Antibody Fv designs against a Bacteroides DUF1573 domain-containing protein

The binder covered a patch of strands and adjoining loops on a DUF1573 domain-containing protein from Bacteroides. This surface mixed charged and polar side chains with a less polar area formed by a proline, an alanine and two neighbouring cysteines.

Target sequence: MKKISFFALFMLLSLGIEAQVKVVSPHPDIKVKFLRCIESGGNAVIEFTVNNLSNQDKEFNLSSCCGYSTSYDDEGNLYEDANIQISDRIGPAISIVFPSNIPVKCKLHIEKISQYATEFSKATLGLLLRGEYKSIEFFNIPIVRD

Starting Fv: VH: EVQLQQSGPELVKPGASVKMSCKASGYTFTSYTMHWVKQKPGQGLEWIGYIVPYFDYSKYNEKFKGKATLTSDKSSSTAYMELSSLTSEDSAVYYCARESPLDYWGQGTLVTVSA VL: DIVMTQSPATLSVTPGDRVSLSCRASQSISTFLHWYRQKSHESPRLLIKYASQSASGIPSRFSGSGSGSDFTLSINSVEPEDVGVYYCQNAFTSPLTFGSGTKLEIK

In silico complex, binder last:
Amino acid sequence: MKKISFFALFMLLSLGIEAQVKVVSPHPDIKVKFLRCIESGGNAVIEFTVNNLSNQDKEFNLSSCCGYSTSYDDEGNLYEDANIQISDRIGPAISIVFPSNIPVKCKLHIEKISQYATEFSKATLGLLLRGEYKSIEFFNIPIVRD
Amino acid sequence: EVQLQQSGPELVKPGASVKMSCKASGYTFTSYTMHWVKQKPGQGLEWIGYIVPYFDYSKYNEKFKGKATLTSDKSSSTAYMELSSLTSEDSAVYYCARESPLDYWGQGTLVTVSA
Amino acid sequence: DIVMTQSPATLSVTPGDRVSLSCRASQSISTFLHWYRQKSHESPRLLIKYASQSASGIPSRFSGSGSGSDFTLSINSVEPEDVGVYYCQNAFTSPLTFGSGTKLEIK
């Protein structure tokens, strides 16, 4: 009976351990890009950009209230207490003008996460577009602890 | 210029209700969250909750659930707070304040509960 | 709930003094700490946001520092108009909570 070498097993585990973050943008004219997720003091902060790809400056509303931010960690814990931050404004819903083709840095603050969570299986927020809220969705977000 | 103009002082009896207003001007009312803060005479500040006017969605400090009700009227850019079942513990100045950080505050509404 | 503890409760000073006001959170709040001043018979006014950023129109003699659980508001040369009560506020985790305040008085 031949054993698999430690190096071959290590290489297989390394390839299987690294999950890629998936991002679902709410509309073809809106590009969402994940940057990082850092936990500090019991809150997780997901940093991302929102790029308005249209040829006109547009006002968008980002929302974490009202059922639009429902996130799950890798242990199945549910999180519904979150705030949006853009620049120095933080709250459950923020409207600003997104300039044409200039990415805007945004943050989603998810409160009181489990100390044992290593990733969010899913994290969401809403973006108001043409009178309808659409979801911004992130999948497989590793949580970097400070 | 951002302004938050609150309604005038209220003298009310125990057990009654009172509804106060906070009229916003100088900014787009539905683009900001409105907070409410209590201050008893000679005492500190206590957060009551907020309203998101676009959604007419309110979130409360657990201490004030059942005591305070937050509403708004988008057409008049006015936020409201109603206090129910008043007691002497409700005698205070009540502020509306925009967004966190709370960058603009109303002048306050004095509520006095007296038998 | 996050408890915000301010010290001292009262601070009596002479104009021109450099003073420091302490605020401690019962758990880490990162840099999500705001400072307000309330003059007698007035509404609170935002002074410092996010621990160290000056709010619009605030004199440069006011500065803030700290992160995590220990925060300081500094006034490098107190003026008579600085009399009032200073509040720190947790802006990290709901419910939002204020400290009990530090009253600044002129001798």

HC and LC mark residues of the binder's heavy and light chains, numbered sequentially along each chain and not by an antibody scheme. All structures and changes in binding described here were computed, and none was checked by experiment.

In the starting model, HC S31, Y32 and E99 gathered around target R89, while HC T33, Y50 and V52 lay against target P92. HC F55 and Y57 covered target C65 and C66. LC K49 and Y50 met target D88, LC F32 rested on target H109, and the third LC loop reached target G41, N43, E111 and K112. Each design was made from the parent, meaning the best design up to that point, and was compared with it.

Design 1. HC T to P at position 33 ranked far lower than the parent. The threonine had rested against target P92, but the mutant could not be placed reliably on the target, so its contacts were unknown. Proline restricts the backbone and lacks an amide hydrogen, which may have distorted the first HC loop.

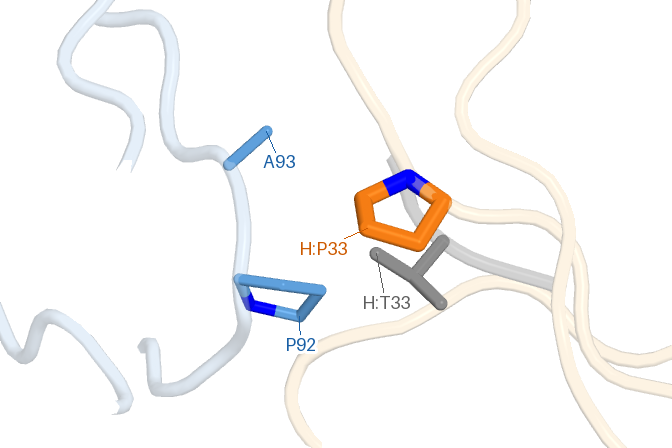
HC T to P at position 33 near target P92 and A93, with the old side chain in gray, the new one in orange and target residues in blue. Each close-up shows one of several predicted models, with close polar atoms joined by dashes; the text counts only contacts that most of the models share.

Design 2. HC Y to H at position 32 gave a poorer predicted binder. The tyrosine had lain against target R89, whereas the histidine only grazed it. A new contact between HC Y54 and target Y133 did not make up the difference. The larger tyrosine ring probably offered a better surface for the arginine's flat, charged end.

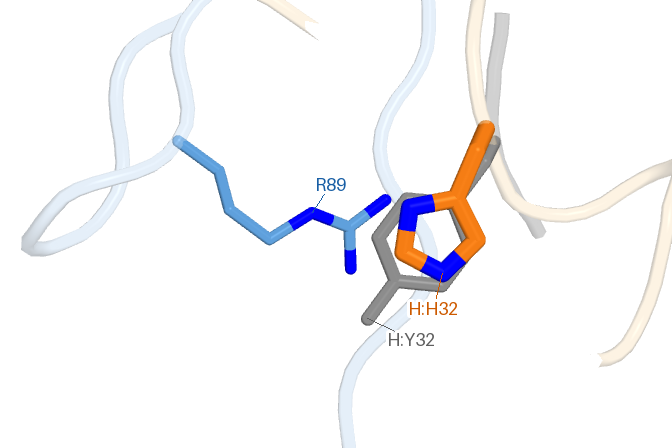
HC Y to H at position 32, shown with target R89.

Design 3. With HC F to M at position 55, HC S to I at position 100 and LC S to K at position 94, the design ranked about level with the parent, which was retained. The methionine kept target C65, C66 and Y68 but exchanged S63 and A93 for Y133. The isoleucine leaned on target I90, replacing a hydrogen bond between the backbones. The lysine kept the backbone hydrogen bond to target E111 and added salt bridges to D81 and E111. Gains and losses may have cancelled, or each may have mattered little.

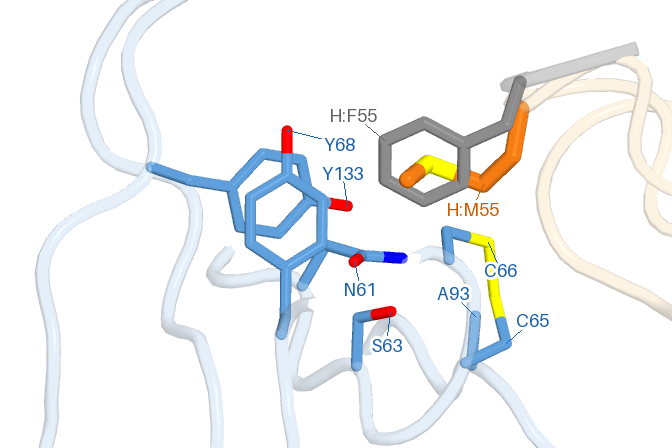
HC F to M at position 55 among target S63, C65, C66, Y68, A93 and Y133.

Design 4. The mutant with LC F to N at position 92 was expected to be a stronger binder and became the parent. The phenylalanine had lain against target G41 and N43. Asparagine preserved the backbone hydrogen bond to N43 and used its side chain to bond with both N43 and the G41 backbone. Nearby, LC S30 gained a hydrogen bond and close contact with target S40. A small amide appeared to be a good way of pairing with this polar edge of the site.

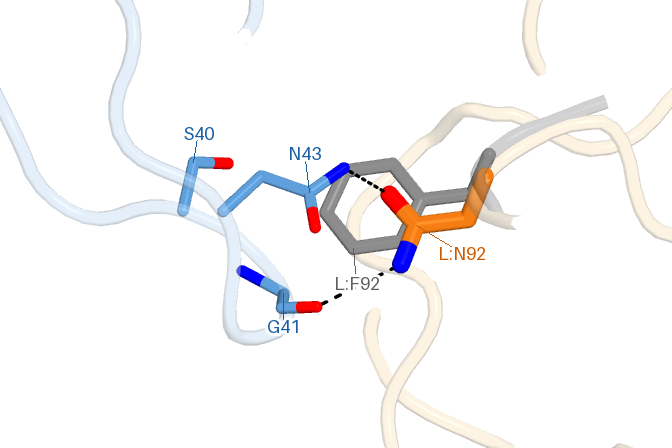
LC F to N at position 92 beside target S40, G41 and N43.

Design 5. HC S to D at position 31, LC F to W at position 32 and LC S to R at position 94 together made a far poorer predicted binder. In the parent, the backbone of HC S31 had bonded to target R89, LC F32 had touched target H109, and the backbone of LC S94 had bonded to target E111 and K112. No dependable model of the new complex emerged, and no single mutation could be blamed. The added charges looked complementary to target R89 and E111, but that was not enough in this combination.

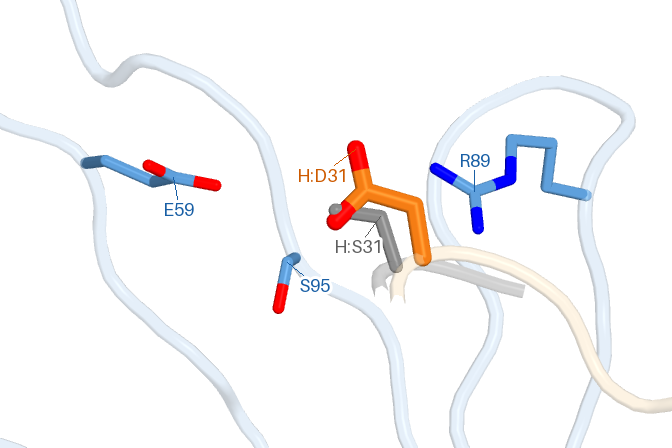
HC S to D at position 31, with target E59, R89 and S95.

Design 6. This design combined HC Y to R at position 32, HC S to K at position 100 and LC Y to F at position 50, and it ranked far lower. The new arginine still touched target R89, bringing like charges together. The phenylalanine contacted target D88 and I90 but lacked the hydroxyl that had bonded to the D88 backbone. The lysine kept the backbone bond with target I90 and also lay against that residue. Repulsion and the lost hydrogen bond were both plausible causes, though neither was tested alone.

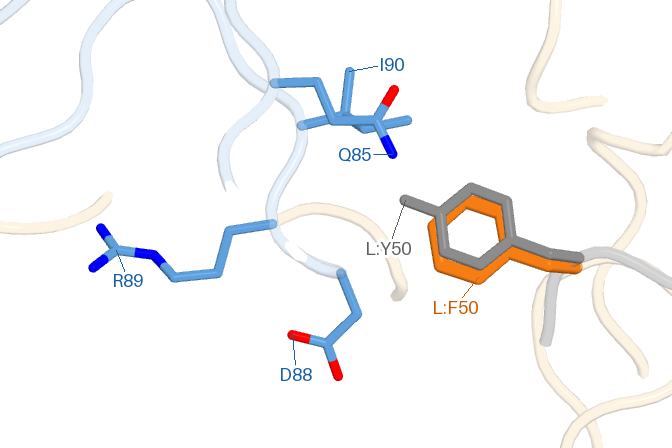
LC Y to F at position 50 near target Q85, D88, R89 and I90.

Design 7. LC F to Y at position 32 produced a better predicted binder and was carried forward. Both rings sat against target H109, so the contacts seen at this step did not explain the gain. Tyrosine keeps the aromatic face and adds a hydroxyl, which may have suited the polar surroundings.

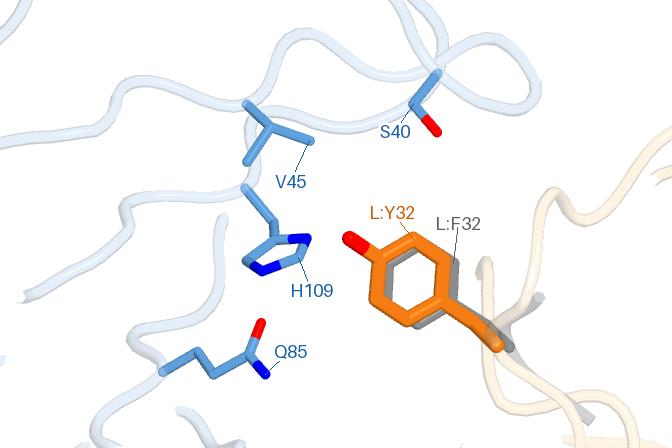
LC F to Y at position 32, with target S40, V45, Q85 and H109.

Design 8. After HC S to T at position 58, HC P to Y at position 101 and LC S to T at position 94, the Fv was expected to be a weaker binder. HC position 58 made no lasting contact with either side chain, and HC Y101 only brushed target D88 and R89, much as the proline had brushed D88. LC T94 bonded to target E111 through its side chain instead of its backbone, while keeping the backbone bond to K112. HC S100 likewise switched to its side chain in bonding to target I90. These small rearrangements did not single out a cause.

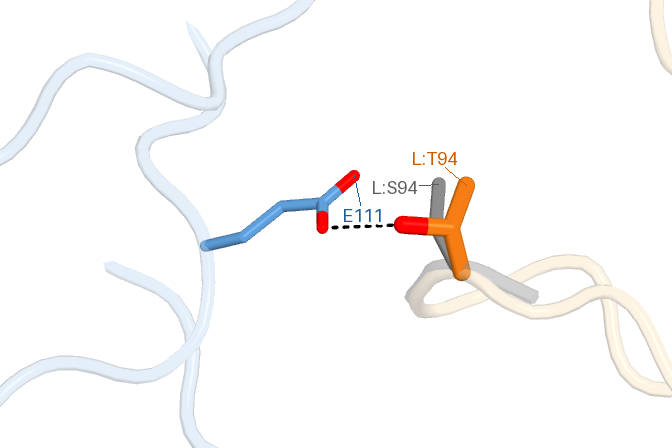
LC S to T at position 94 beside target E111.

Design 9. HC L to F at position 102 left the ranking essentially unchanged, and the parent stayed the same. Neither side chain was in sustained contact with the target, which probably explained why the exchange mattered so little.

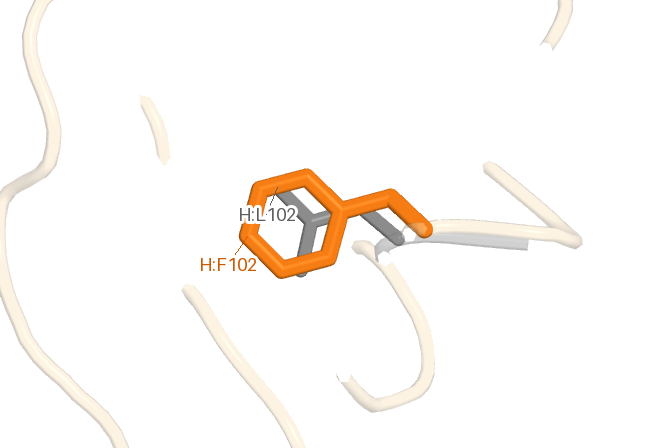
HC L to F at position 102, with no target residue near enough to be drawn.

Design 10. HC Y to R at position 32, HC Y to T at position 50 and LC Y to R at position 32 yielded a far poorer predicted binder. The tyrosines had lain against target R89, P92 and H109, respectively, and the mutant's position on the target was uncertain. Removing so much aromatic surface may have undermined the fit, and arginine at HC position 32 may again have been repelled by target R89.

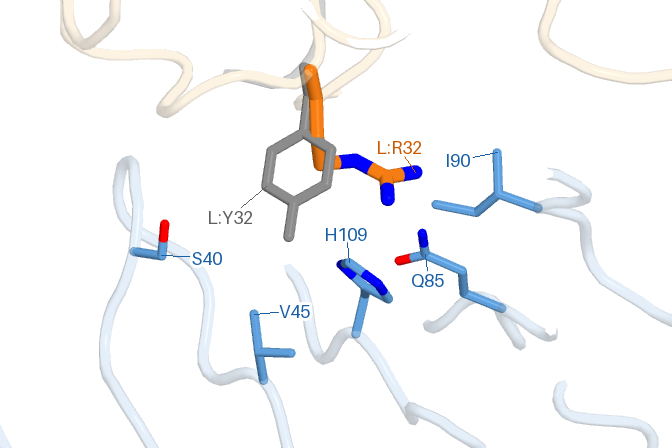
LC Y to R at position 32, overlaid on the parent's pose, with target S40, V45, Q85, I90 and H109.

Design 11. With HC V to L at position 52, HC S to T at position 58 and HC P to Y at position 101, the design ranked higher and became the parent. The leucine kept the valine's contact with target P92 and extended to A93. HC Y101 settled against target D88, while HC T58 still had no regular partner. Elsewhere, HC Y57 reached target P92, and LC Q27 and S28 bonded to the target G41 backbone and S40, respectively. The links from HC S100 to target I90 and from LC S30 to target S40 were lost. Design 8 had shared the mutations at HC positions 58 and 101, which suggested a benefit from leucine, but it had also carried LC T94, so the comparison was not clean.

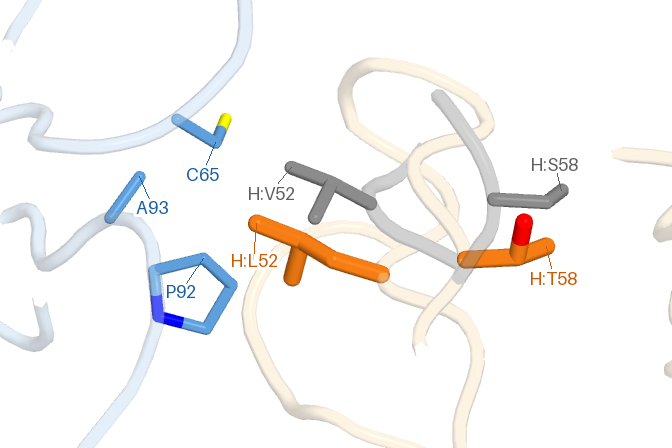
HC V to L at position 52 and HC S to T at position 58, with target C65, P92 and A93.

Design 12. The combination of HC Y to P at position 57, LC Y to F at position 32 and LC S to A at position 94 was expected to be a much weaker binder. In the parent, HC Y57 had covered target C65, C66 and P92. LC Y32 had touched target I90 and H109 and bonded to Q85, and the LC S94 backbone had bonded to target E111. The mutant gave no trustworthy binding arrangement. Losing the ring over the cysteines and the hydroxyl near Q85 could both have contributed, as could backbone strain from proline.

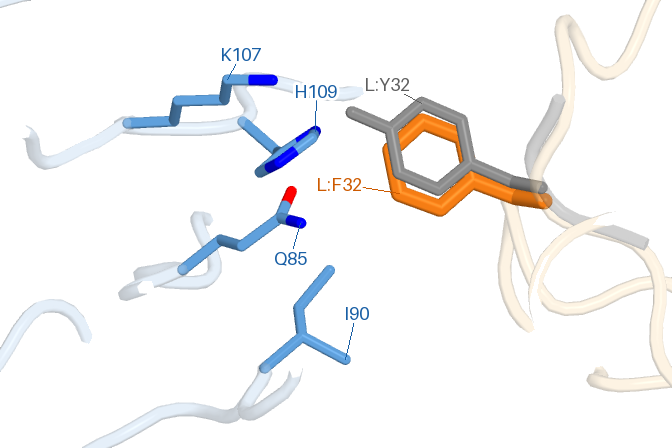
LC Y to F at position 32 near target Q85, I90, K107 and H109.

Design 13. HC L to I at position 52 ranked far lower. The isoleucine kept target P92 but touched C65 in place of A93. Other contacts also disappeared: HC F55 with target A93, HC Y57 with target P92, and HC Y101 with target D88. Gains at target L128, I90 and S40 did not compensate. Isoleucine, like the original valine, branches next to the backbone, and neither reached A93, so side-chain shape seemed to matter here beyond hydrophobicity.

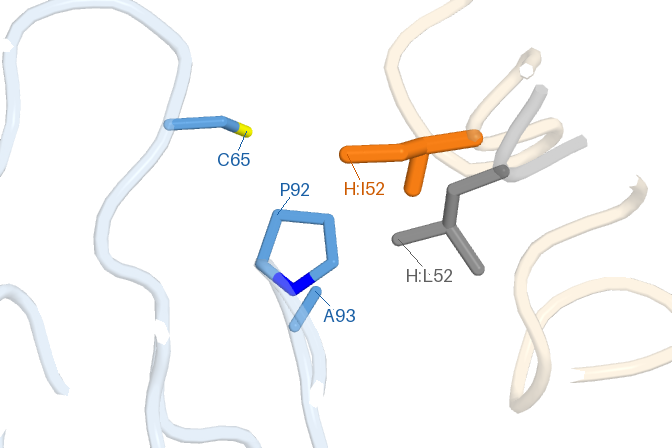
HC L to I at position 52 beside target C65, P92 and A93.

Design 14. HC Y to E at position 54, LC N to F at position 92 and LC L to A at position 96 gave a better predicted binder, and all were kept. In this parent, LC N92 had retained only its backbone bond to target N43. The restored phenylalanine kept that bond and lay against target S40, N43, V45 and H109. HC position 54 was marginal to the interface before and after, and LC position 96 had no consistent target contact. HC Y101 gained a hydrogen bond to target D88, while HC F55 lost target C65 and Y68. The ring at LC position 92 may have fitted better than it had at the start because its surroundings had changed, but its effect was not separated from those of the other mutations.

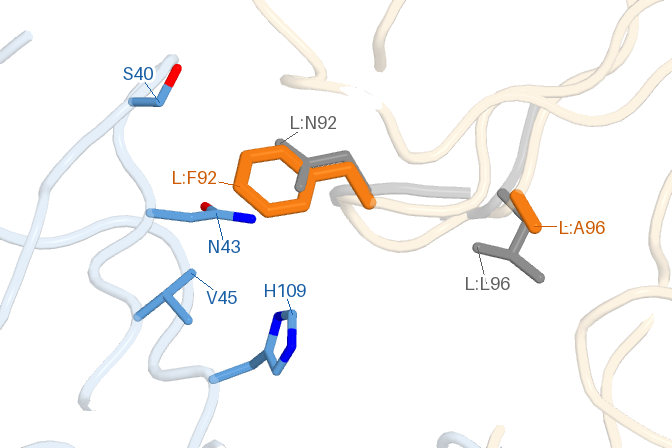
LC N to F at position 92 and LC L to A at position 96, with target S40, N43, V45 and H109.

Design 14 was the best overall. It ranked far higher than the start, and its interface was modelled with confidence. It differed from the starting Fv in carrying HC L52, E54, T58 and Y101, together with LC Y32 and A96.

Final Fv: VH: EVQLQQSGPELVKPGASVKMSCKASGYTFTSYTMHWVKQKPGQGLEWIGYILPEFDYTKYNEKFKGKATLTSDKSSSTAYMELSSLTSEDSAVYYCARESYLDYWGQGTLVTVSA VL: DIVMTQSPATLSVTPGDRVSLSCRASQSISTYLHWYRQKSHESPRLLIKYASQSASGIPSRFSGSGSGSDFTLSINSVEPEDVGVYYCQNAFTSPATFGSGTKLEIK

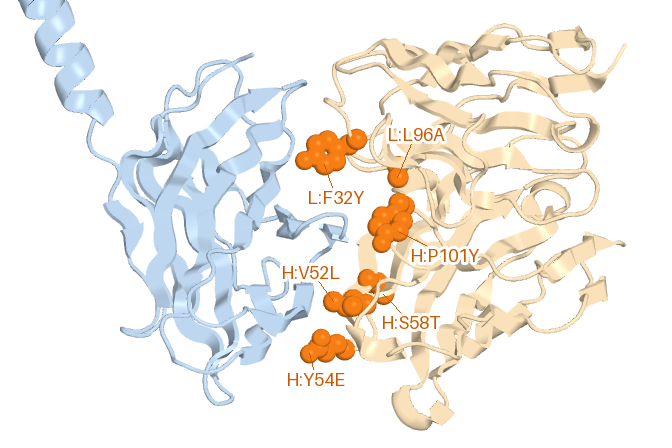
The whole final complex, with the target in pale blue, the binder in pale orange and side chains that differ from the start as orange spheres.

Overall, the predictions favored aromatic and nonpolar cover for target P92, A93 and the cysteines, supplied by HC Y50, L52, F55 and Y57, with leucine strongly preferred to isoleucine at HC position 52. The target's central charges were each met by a tyrosine and an opposite charge: R89 by HC Y32 and E99, and D88 by LC Y50 and K49, joined by HC Y101. HC K59 paired with target D81, although none of these charged binder residues was varied. Tyrosine was favored over phenylalanine at LC position 32, next to target Q85 and H109. LC position 92 accommodated either an amide or a ring, apparently depending on its neighbours, and kept its backbone bond to target N43 with both.

The predictions disfavored proline at HC position 33 and histidine at HC position 32. With less certainty, because the mutations came in groups, they also argued against proline at HC position 57, a positive charge beside target R89, and stripping the rings or hydrogen-bonding hydroxyls from the tyrosines in close contact with the target.